The target is a cupin type-2 domain-containing protein from a Verrucomicrobiota bacterium, possibly one domain of a longer chain. Its sequence: MTTLLLEIAPGGQTGRHMHPVPSANYVLEGEVTSELDDHRQLTYRAGQAFVGAVQTWHNAFNRGTIPAKVLVVFVGQEGQPGTIFPQVI

The binder is an antibody Fv with a heavy chain (HC) and a light chain (LC), each numbered sequentially. It starts as: VH: EVQLQQFGAELVKPGASVKISCKASGYTFTDHPMDWVKQSHGKSLEWIGDISPKSGGAVYNQKFKGKATLTVDKSSSTAYMELRSLTSEDTAIYYCARESRFNFVHWGQGTSVTVSS VL: DIVMTQSPSSLSVSAGEKVTMSCKSSQSLQNFFDRRISLAWYQQKPGQPPKLLISGASTRASGVPDRFTGSGSGTDFTLTISSVQAEDLAVYYCQNNGFYPLTFGAGTKLELK

A model of the two together, with the target as the first chain:
Amino acid sequence: MTTLLLEIAPGGQTGRHMHPVPSANYVLEGEVTSELDDHRQLTYRAGQAFVGAVQTWHNAFNRGTIPAKVLVVFVGQEGQPGTIFPQVI
Amino acid sequence: EVQLQQFGAELVKPGASVKISCKASGYTFTDHPMDWVKQSHGKSLEWIGDISPKSGGAVYNQKFKGKATLTVDKSSSTAYMELRSLTSEDTAIYYCARESRFNFVHWGQGTSVTVSS
Amino acid sequence: DIVMTQSPSSLSVSAGEKVTMSCKSSQSLQNFFDRRISLAWYQQKPGQPPKLLISGASTRASGVPDRFTGSGSGTDFTLTISSVQAEDLAVYYCQNNGFYPLTFGAGTKLELK
């Protein structure tokens, strides 16, 4: 399992990407809007958890006014118990 | 063979609207997003937005929100773009392009829209 | 919005010469999660739609001759034509295809002397 601490600046985005493995995501601060390849959007706020898309193209946006901080855990990736890596994008 | 068919020319008056079609063939229409691109004479390409034929969901470049509306008709495998409140700045060639893994691999021949008073 | 800056705006060269053109993005086009580089190159000949040349900064599209080479990462990208042919007369565009809104450079026009 791989654990990241992702930070998305206000108005920022991850860019379009795909994961071959599932992720568990927990919003620590702010909000994040997930956009799927069919343009469906789902918004998650601090205290909420969600499962990331697998094998489909997607993006994520911070449409809020403060940094979004998200704990991201990928399941089935290369395999040590997680070190949290700060990621600011 | 993948083909995107567009008609070649539209002459329209300022203030009017125009609806441009892009008829797709040679693939499963609902499997790939359709993008729309503006090219003003002698100028760069501008991304207008894209639409998922599966859901009908569209996203737009903020510059074109309120100007362009993207729709699809699954039964005819046709994508549409409507441009409203036309001005001379809307005079351009408009392309549809099918995405494959984010790349615009197949393009229509373009529809030339001329807005003249 | 990610600004794509191409230089030079035009080039005039003789057939057989090597040509290099630049594309710079205002932000990195490297995607952290899947490591894709969201940079494509297109060729547009007069009176035709654009045609995909290069995806992922460096991968030739099907049917593209070996003389076309894409390179670069981060914010700095290069398209090289090792020996220009007459049929290469076109405008070349780079594109951010990963970060919304998608954006194109202004193009580099290649002319033969």

The site spans the target's loop from Q13 to H19, the stretch from E35 to R40, and W57, with neighbouring strands at the edges. Residues without an HC or LC label belong to the target. All structures and binding outcomes here come from computation, not measurement.

Is the binder worse after HC D50E than at the start?

Result: Yes, it is predicted to bind worse. The aspartate in CDR-H2 hydrogen-bonds to H39. Glutamate keeps that bond, packs against H39 and adds a salt bridge to R16, so the contacts do not explain the loss. Perhaps the longer side chain fits awkwardly.

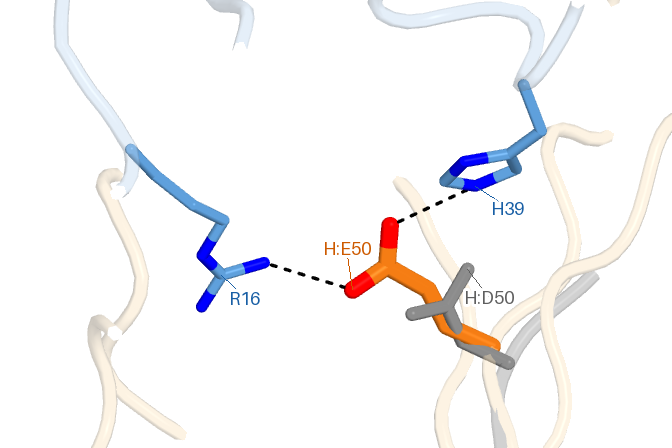
HC D50E near R16 and H39, with the old side chain gray, the new one orange and target residues blue. Here and below, any dashes link polar atoms that lie close in one sampled model; some don't hold up in repeat predictions, and the text doesn't count them.

After LC N31D, does the binder hold the target more or less avidly?

Result: Less avidly, the prediction says. This CDR-L1 asparagine hydrogen-bonds to the backbone of T14, G15 and R16 and rests against H17. Aspartate only grazes T14, and neighbouring contacts loosen. An amide can both donate and accept hydrogen bonds, whereas a carboxylate only accepts, which probably matters against this backbone.

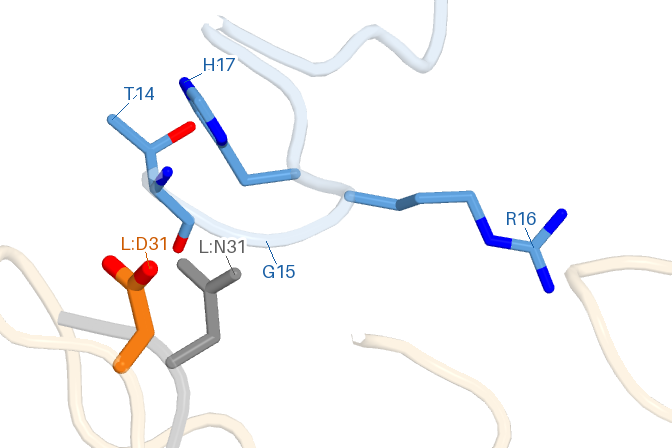
LC N31D beside T14, G15, R16 and H17.

Is the HC D50T variant a weaker or stronger partner?

Result: Apparently neither, as modelled. Threonine trades the hydrogen bond to H39 for packing, while small gains appear elsewhere, including a bond from LC Y100 to E35. The acid seems dispensable when its replacement is compact. The starting sequence remains the working design.

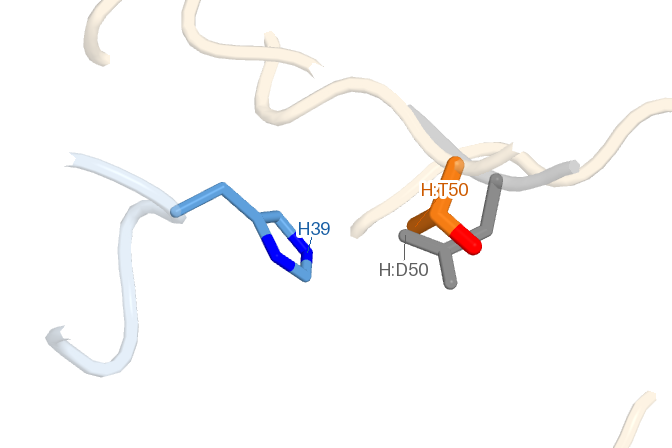
HC D50T beside H39.

Is binding preserved in the HC V59E variant?

Result: Yes, predicted binding is essentially preserved. Glutamate lies against H39 as this CDR-H2 valine does. It brings a like charge close to E35, but HC D50 gains a salt bridge to R16, and the two effects may cancel. The swap is not kept.

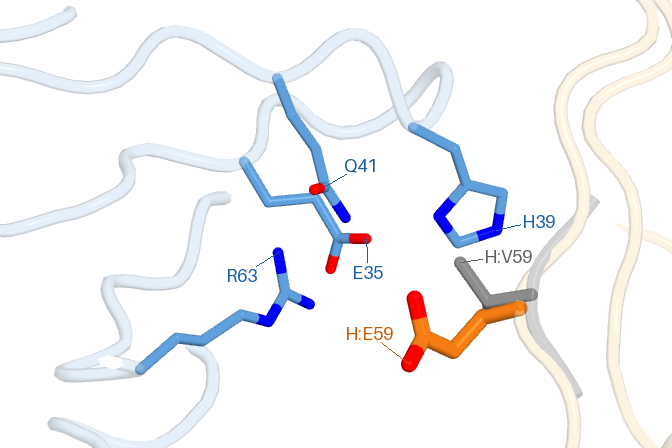
HC V59E with E35, H39, Q41 and R63.

Is binding preserved, improved or reduced following HC R101D?

Result: Improved, by prediction. The CDR-H3 arginine has no steady target contact, and aspartate merely brushes W57, so direct contacts say little. Removing positive charge from a loop that faces R16 may help. The swap enters the working design.

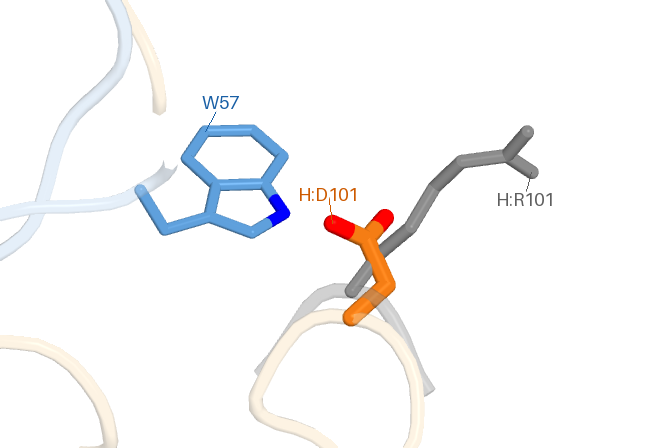
HC R101D near W57.

Does HC P33L make a worse binder than the working design?

Result: No, it is expected to bind better. The CDR-H1 proline makes no lasting contact, whereas leucine reaches H39, and HC S52 gains a hydrogen bond to the D38 backbone. Extra nonpolar surface against the histidine ring is a plausible reason. This swap is carried forward too.

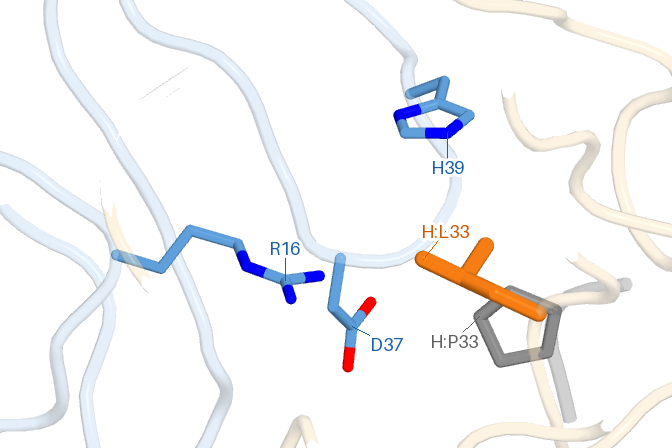
HC P33L with R16, D37 and H39.

After HC L33R, HC V59K and LC D34K together, is binding more or less avid?

Result: Far less avid, as computed. HC R33 and HC K59 form salt bridges to D37 and E35, but also approach the positive R16 and R63, respectively. LC K34 gives up the aspartate's packing on H17 and its bond to the M18 backbone. Three other backbone hydrogen bonds vanish. The blame cannot be divided, but new salt bridges clearly guarantee nothing.

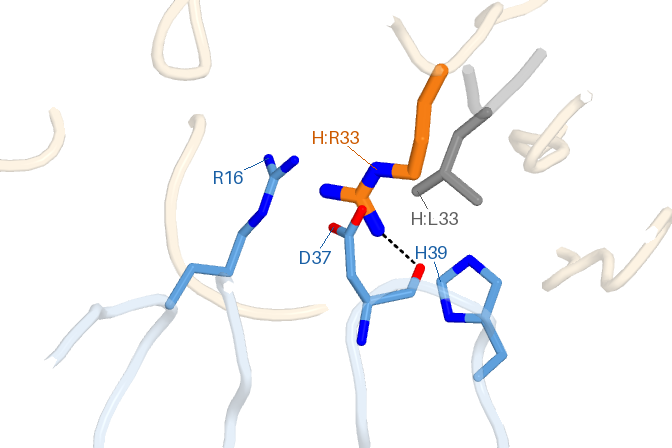
HC L33R with R16, D37 and H39.

Is the LC F32L variant a weaker or stronger partner?

Result: Neither, it appears from the prediction. The CDR-L1 phenylalanine lies against L4 and Q87, and leucine shifts to Q87 and I89. This edge of the site seems not to require a ring. The phenylalanine stays.

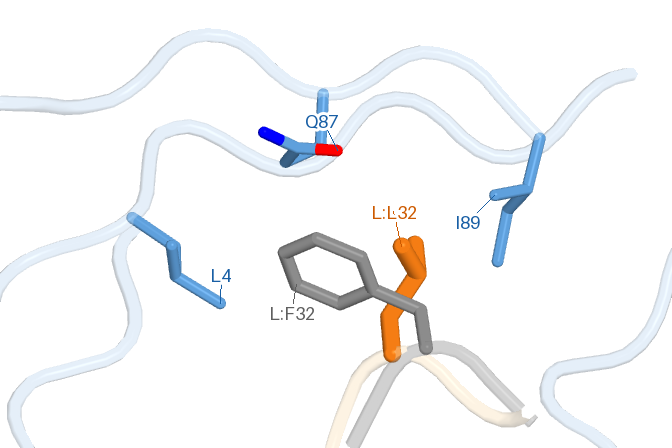
LC F32L with L4, Q87 and I89.

Is binding preserved in the variant combining HC S52H, HC F102E and LC F32L?

Result: No, predicted binding is reduced. HC H52 touches D37 and D38 but lacks the serine's bond to the D38 backbone. HC E102 keeps the phenylalanine's contacts with R16 and W57 and adds a salt bridge to R16, while HC L33 loses H39. LC F32L is neutral alone, which casts suspicion on the HC swaps, though here the leucine moves to L6, I8 and T14.

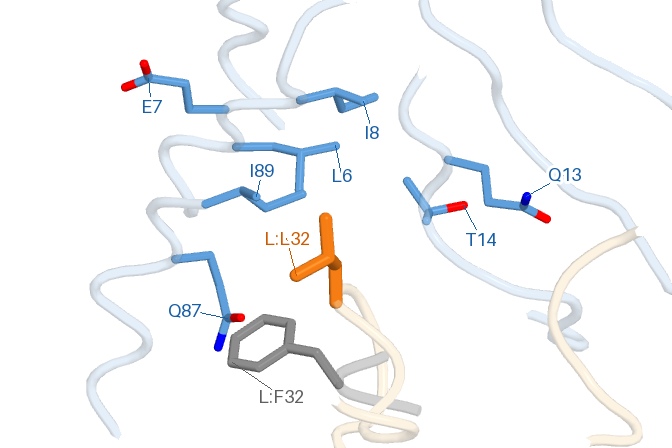
LC F32L with target residues including L6, I8, T14, Q87 and I89.

Is binding preserved, improved or reduced following HC V59I?

Result: Preserved, in the model. Isoleucine keeps the valine's contact with H39 and extends to E35, with no evident benefit. Since glutamate is also tolerated, this position seems permissive. Valine is retained.

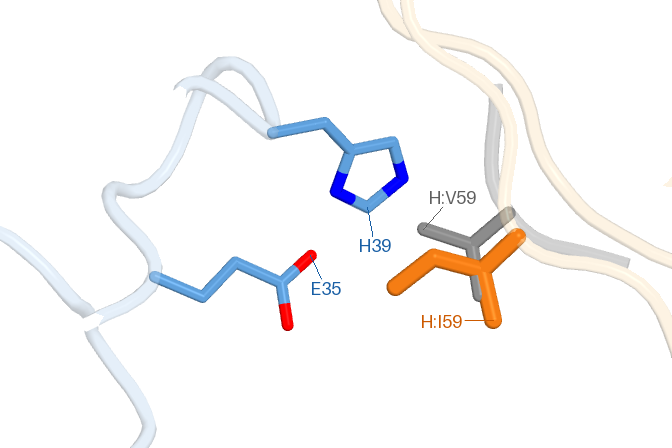
HC V59I beside E35 and H39.

Is the binder worse after HC F102D, LC D34T and LC Y100L than the working design?

Result: Yes, it is predicted to bind far worse. The complex cannot be placed with confidence, so the new contacts are unknown. In the working design, HC F102 lies against R16 and W57, LC D34 engages H17 and M18, and LC Y100 bonds to Q13 and R16. Disturbing all three may remove too much support.

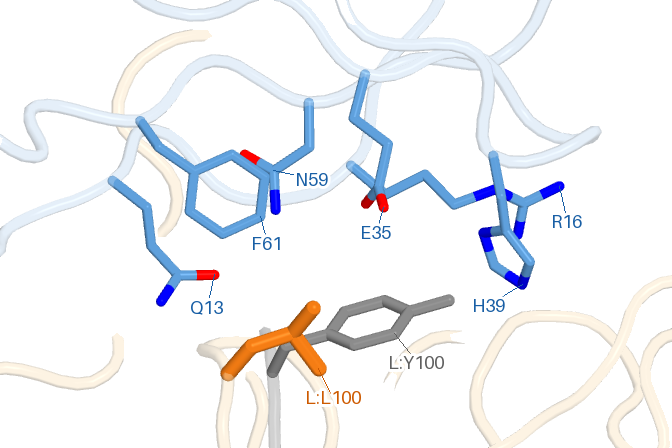
LC Y100L with Q13, R16, E35, H39, N59 and F61.

After HC D50Y, HC S52D and HC V59A, does the binder hold on more or less avidly?

Result: Less avidly, the model suggests. HC Y50 bonds to E35 and packs against H39, HC D52 leaves D38 to bond with H39, and HC A59 makes no steady contact. Bulk at HC 50, an acid near D38 or the lost valine contact could each contribute.

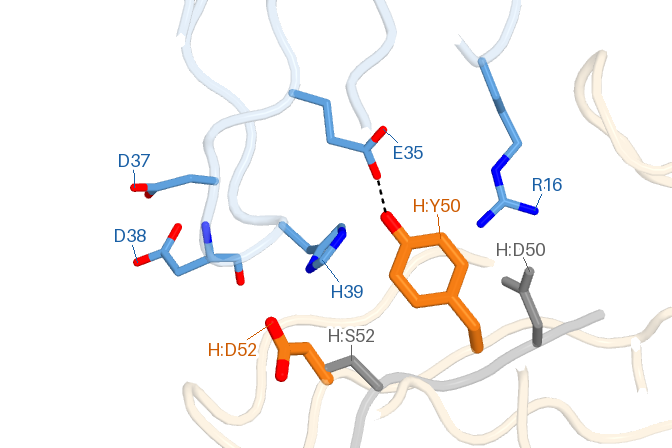
HC S52D and HC D50Y with R16, E35, D37, D38 and H39.

Is the variant with HC K54L, HC D101L and LC G98L a weaker or stronger partner?

Result: Much weaker, by prediction. HC L54 retains little of the lysine's contact with D38, and HC L101 loses the aspartate's faint touch on W57. LC L98 keeps the glycine's backbone bond to R16 and presses against G15, while LC N31 loses its bond to G15. Crowding there or the lost charges may be responsible.

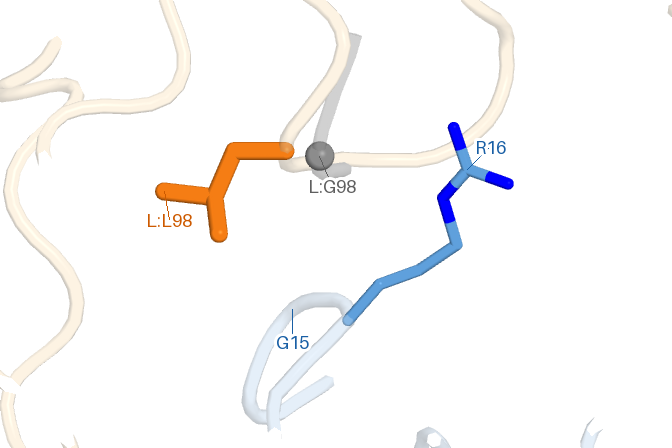
LC G98L beside G15 and R16.

Is binding preserved in the HC E99R variant?

Result: No, computed binding is greatly reduced. The CDR-H3 glutamate forms a salt bridge with R16, and arginine puts a like charge there instead. LC N97 and LC Y100 lose their bonds to R16, and new bonds from HC D101 do not compensate. Repulsion probably unsettles the whole network around R16.

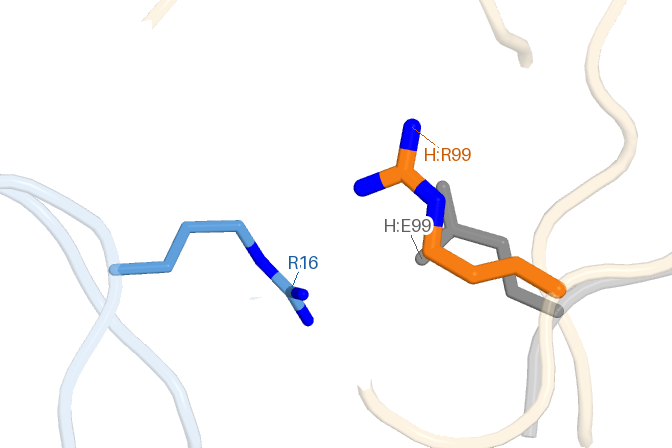
HC E99R beside R16.

Is binding preserved, improved or reduced following LC F99Y?

Result: Preserved, as predicted binding goes. Both rings lie along Q13, T14 and G15 from CDR-L3. The added hydroxyl finds no target partner, and LC N31 loses its bond to G15 at no apparent cost. The working design is unchanged.

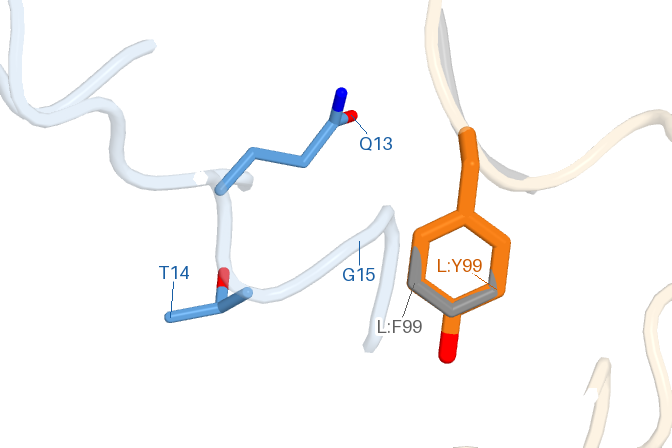
LC F99Y along Q13, T14 and G15.

Do HC G57L, HC F102L and LC F33L together make a worse binder than the working design?

Result: No, the variant is expected to bind better. Where glycine only skims H39, HC L57 packs against H39 and R40. HC L102 keeps R16 and W57, and HC D101 gains a hydrogen bond to W57. LC L33 gives up L6 and F74, keeps T14 and H17, and bonds through its backbone to H19. The added cover over H39 may help, but no swap is tested alone. All three join the working design.

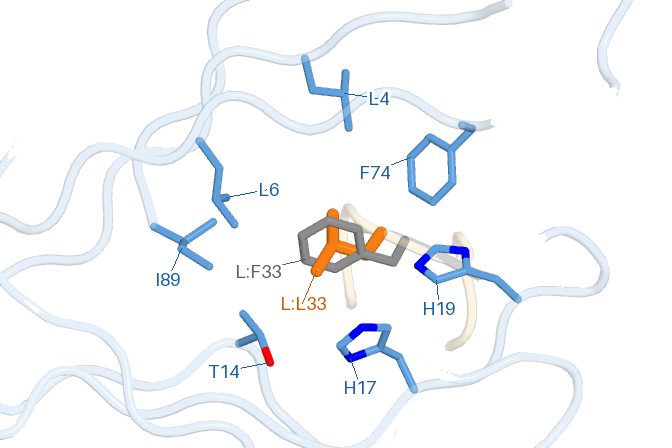
LC F33L with L4, L6, T14, H17, H19, F74 and I89.

After LC N31Q, LC L33N and LC L102Q, is binding more or less avid?

Result: Less avid, as modelled. LC Q31 keeps only the bond to R16 among the asparagine's three backbone partners. LC N33 loses T14 and H17, LC position 102 hardly reaches R16 either way, and LC D34 lets go of H17 and M18. A loosened CDR-L1 grip is the likely cause, though the swaps cannot be separated.

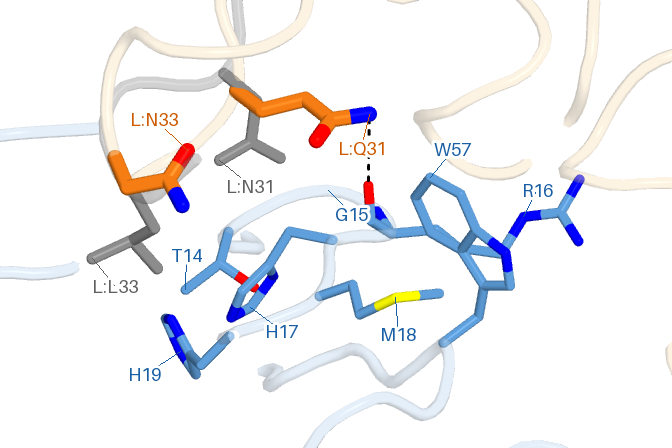
LC N31Q and LC L33N with T14 through H19 and W57.

The best design overall carries HC P33L, HC G57L, HC R101D, HC F102L and LC F33L. It is predicted to bind far better than the start, with a confidently modelled interface. Its sequence: VH: EVQLQQFGAELVKPGASVKISCKASGYTFTDHLMDWVKQSHGKSLEWIGDISPKSGLAVYNQKFKGKATLTVDKSSSTAYMELRSLTSEDTAIYYCARESDLNFVHWGQGTSVTVSS VL: DIVMTQSPSSLSVSAGEKVTMSCKSSQSLQNFLDRRISLAWYQQKPGQPPKLLISGASTRASGVPDRFTGSGSGTDFTLTISSVQAEDLAVYYCQNNGFYPLTFGAGTKLELK

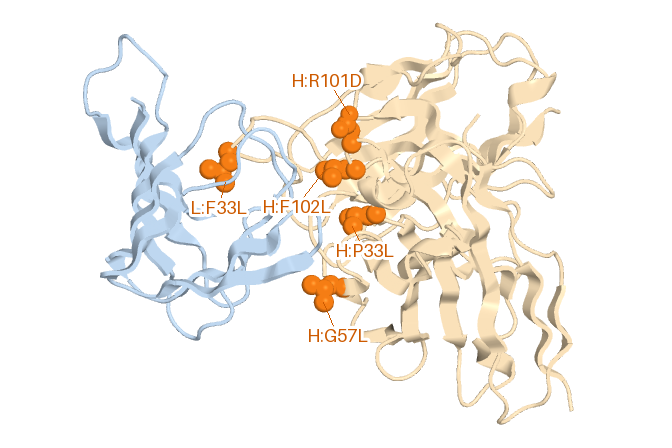
The final complex, with the target pale blue, the binder pale orange and side chains that differ from the start as orange spheres.

What, then, does this target want? The predictions favor an acid at HC 99 to meet R16, and asparagine at LC 31 to bond with the backbone from T14 to R16. The best design surrounds these with LC D34 at H17 and M18, backbone bonds from LC N97 and LC G98, and aromatic rings at LC 99 and LC 100. The predictions also favor leucine at HC 33 against H39, aspartate over arginine at HC 101 and, as a group, leucines at HC 57, HC 102 and LC 33. HC 59 and LC 32 tolerate some variety, while HC 50 seems best kept compact.

They disfavor positive charge near R16, replacing LC N31 even with a close relative, and giving up packing or backbone hydrogen bonds in exchange for new salt bridges.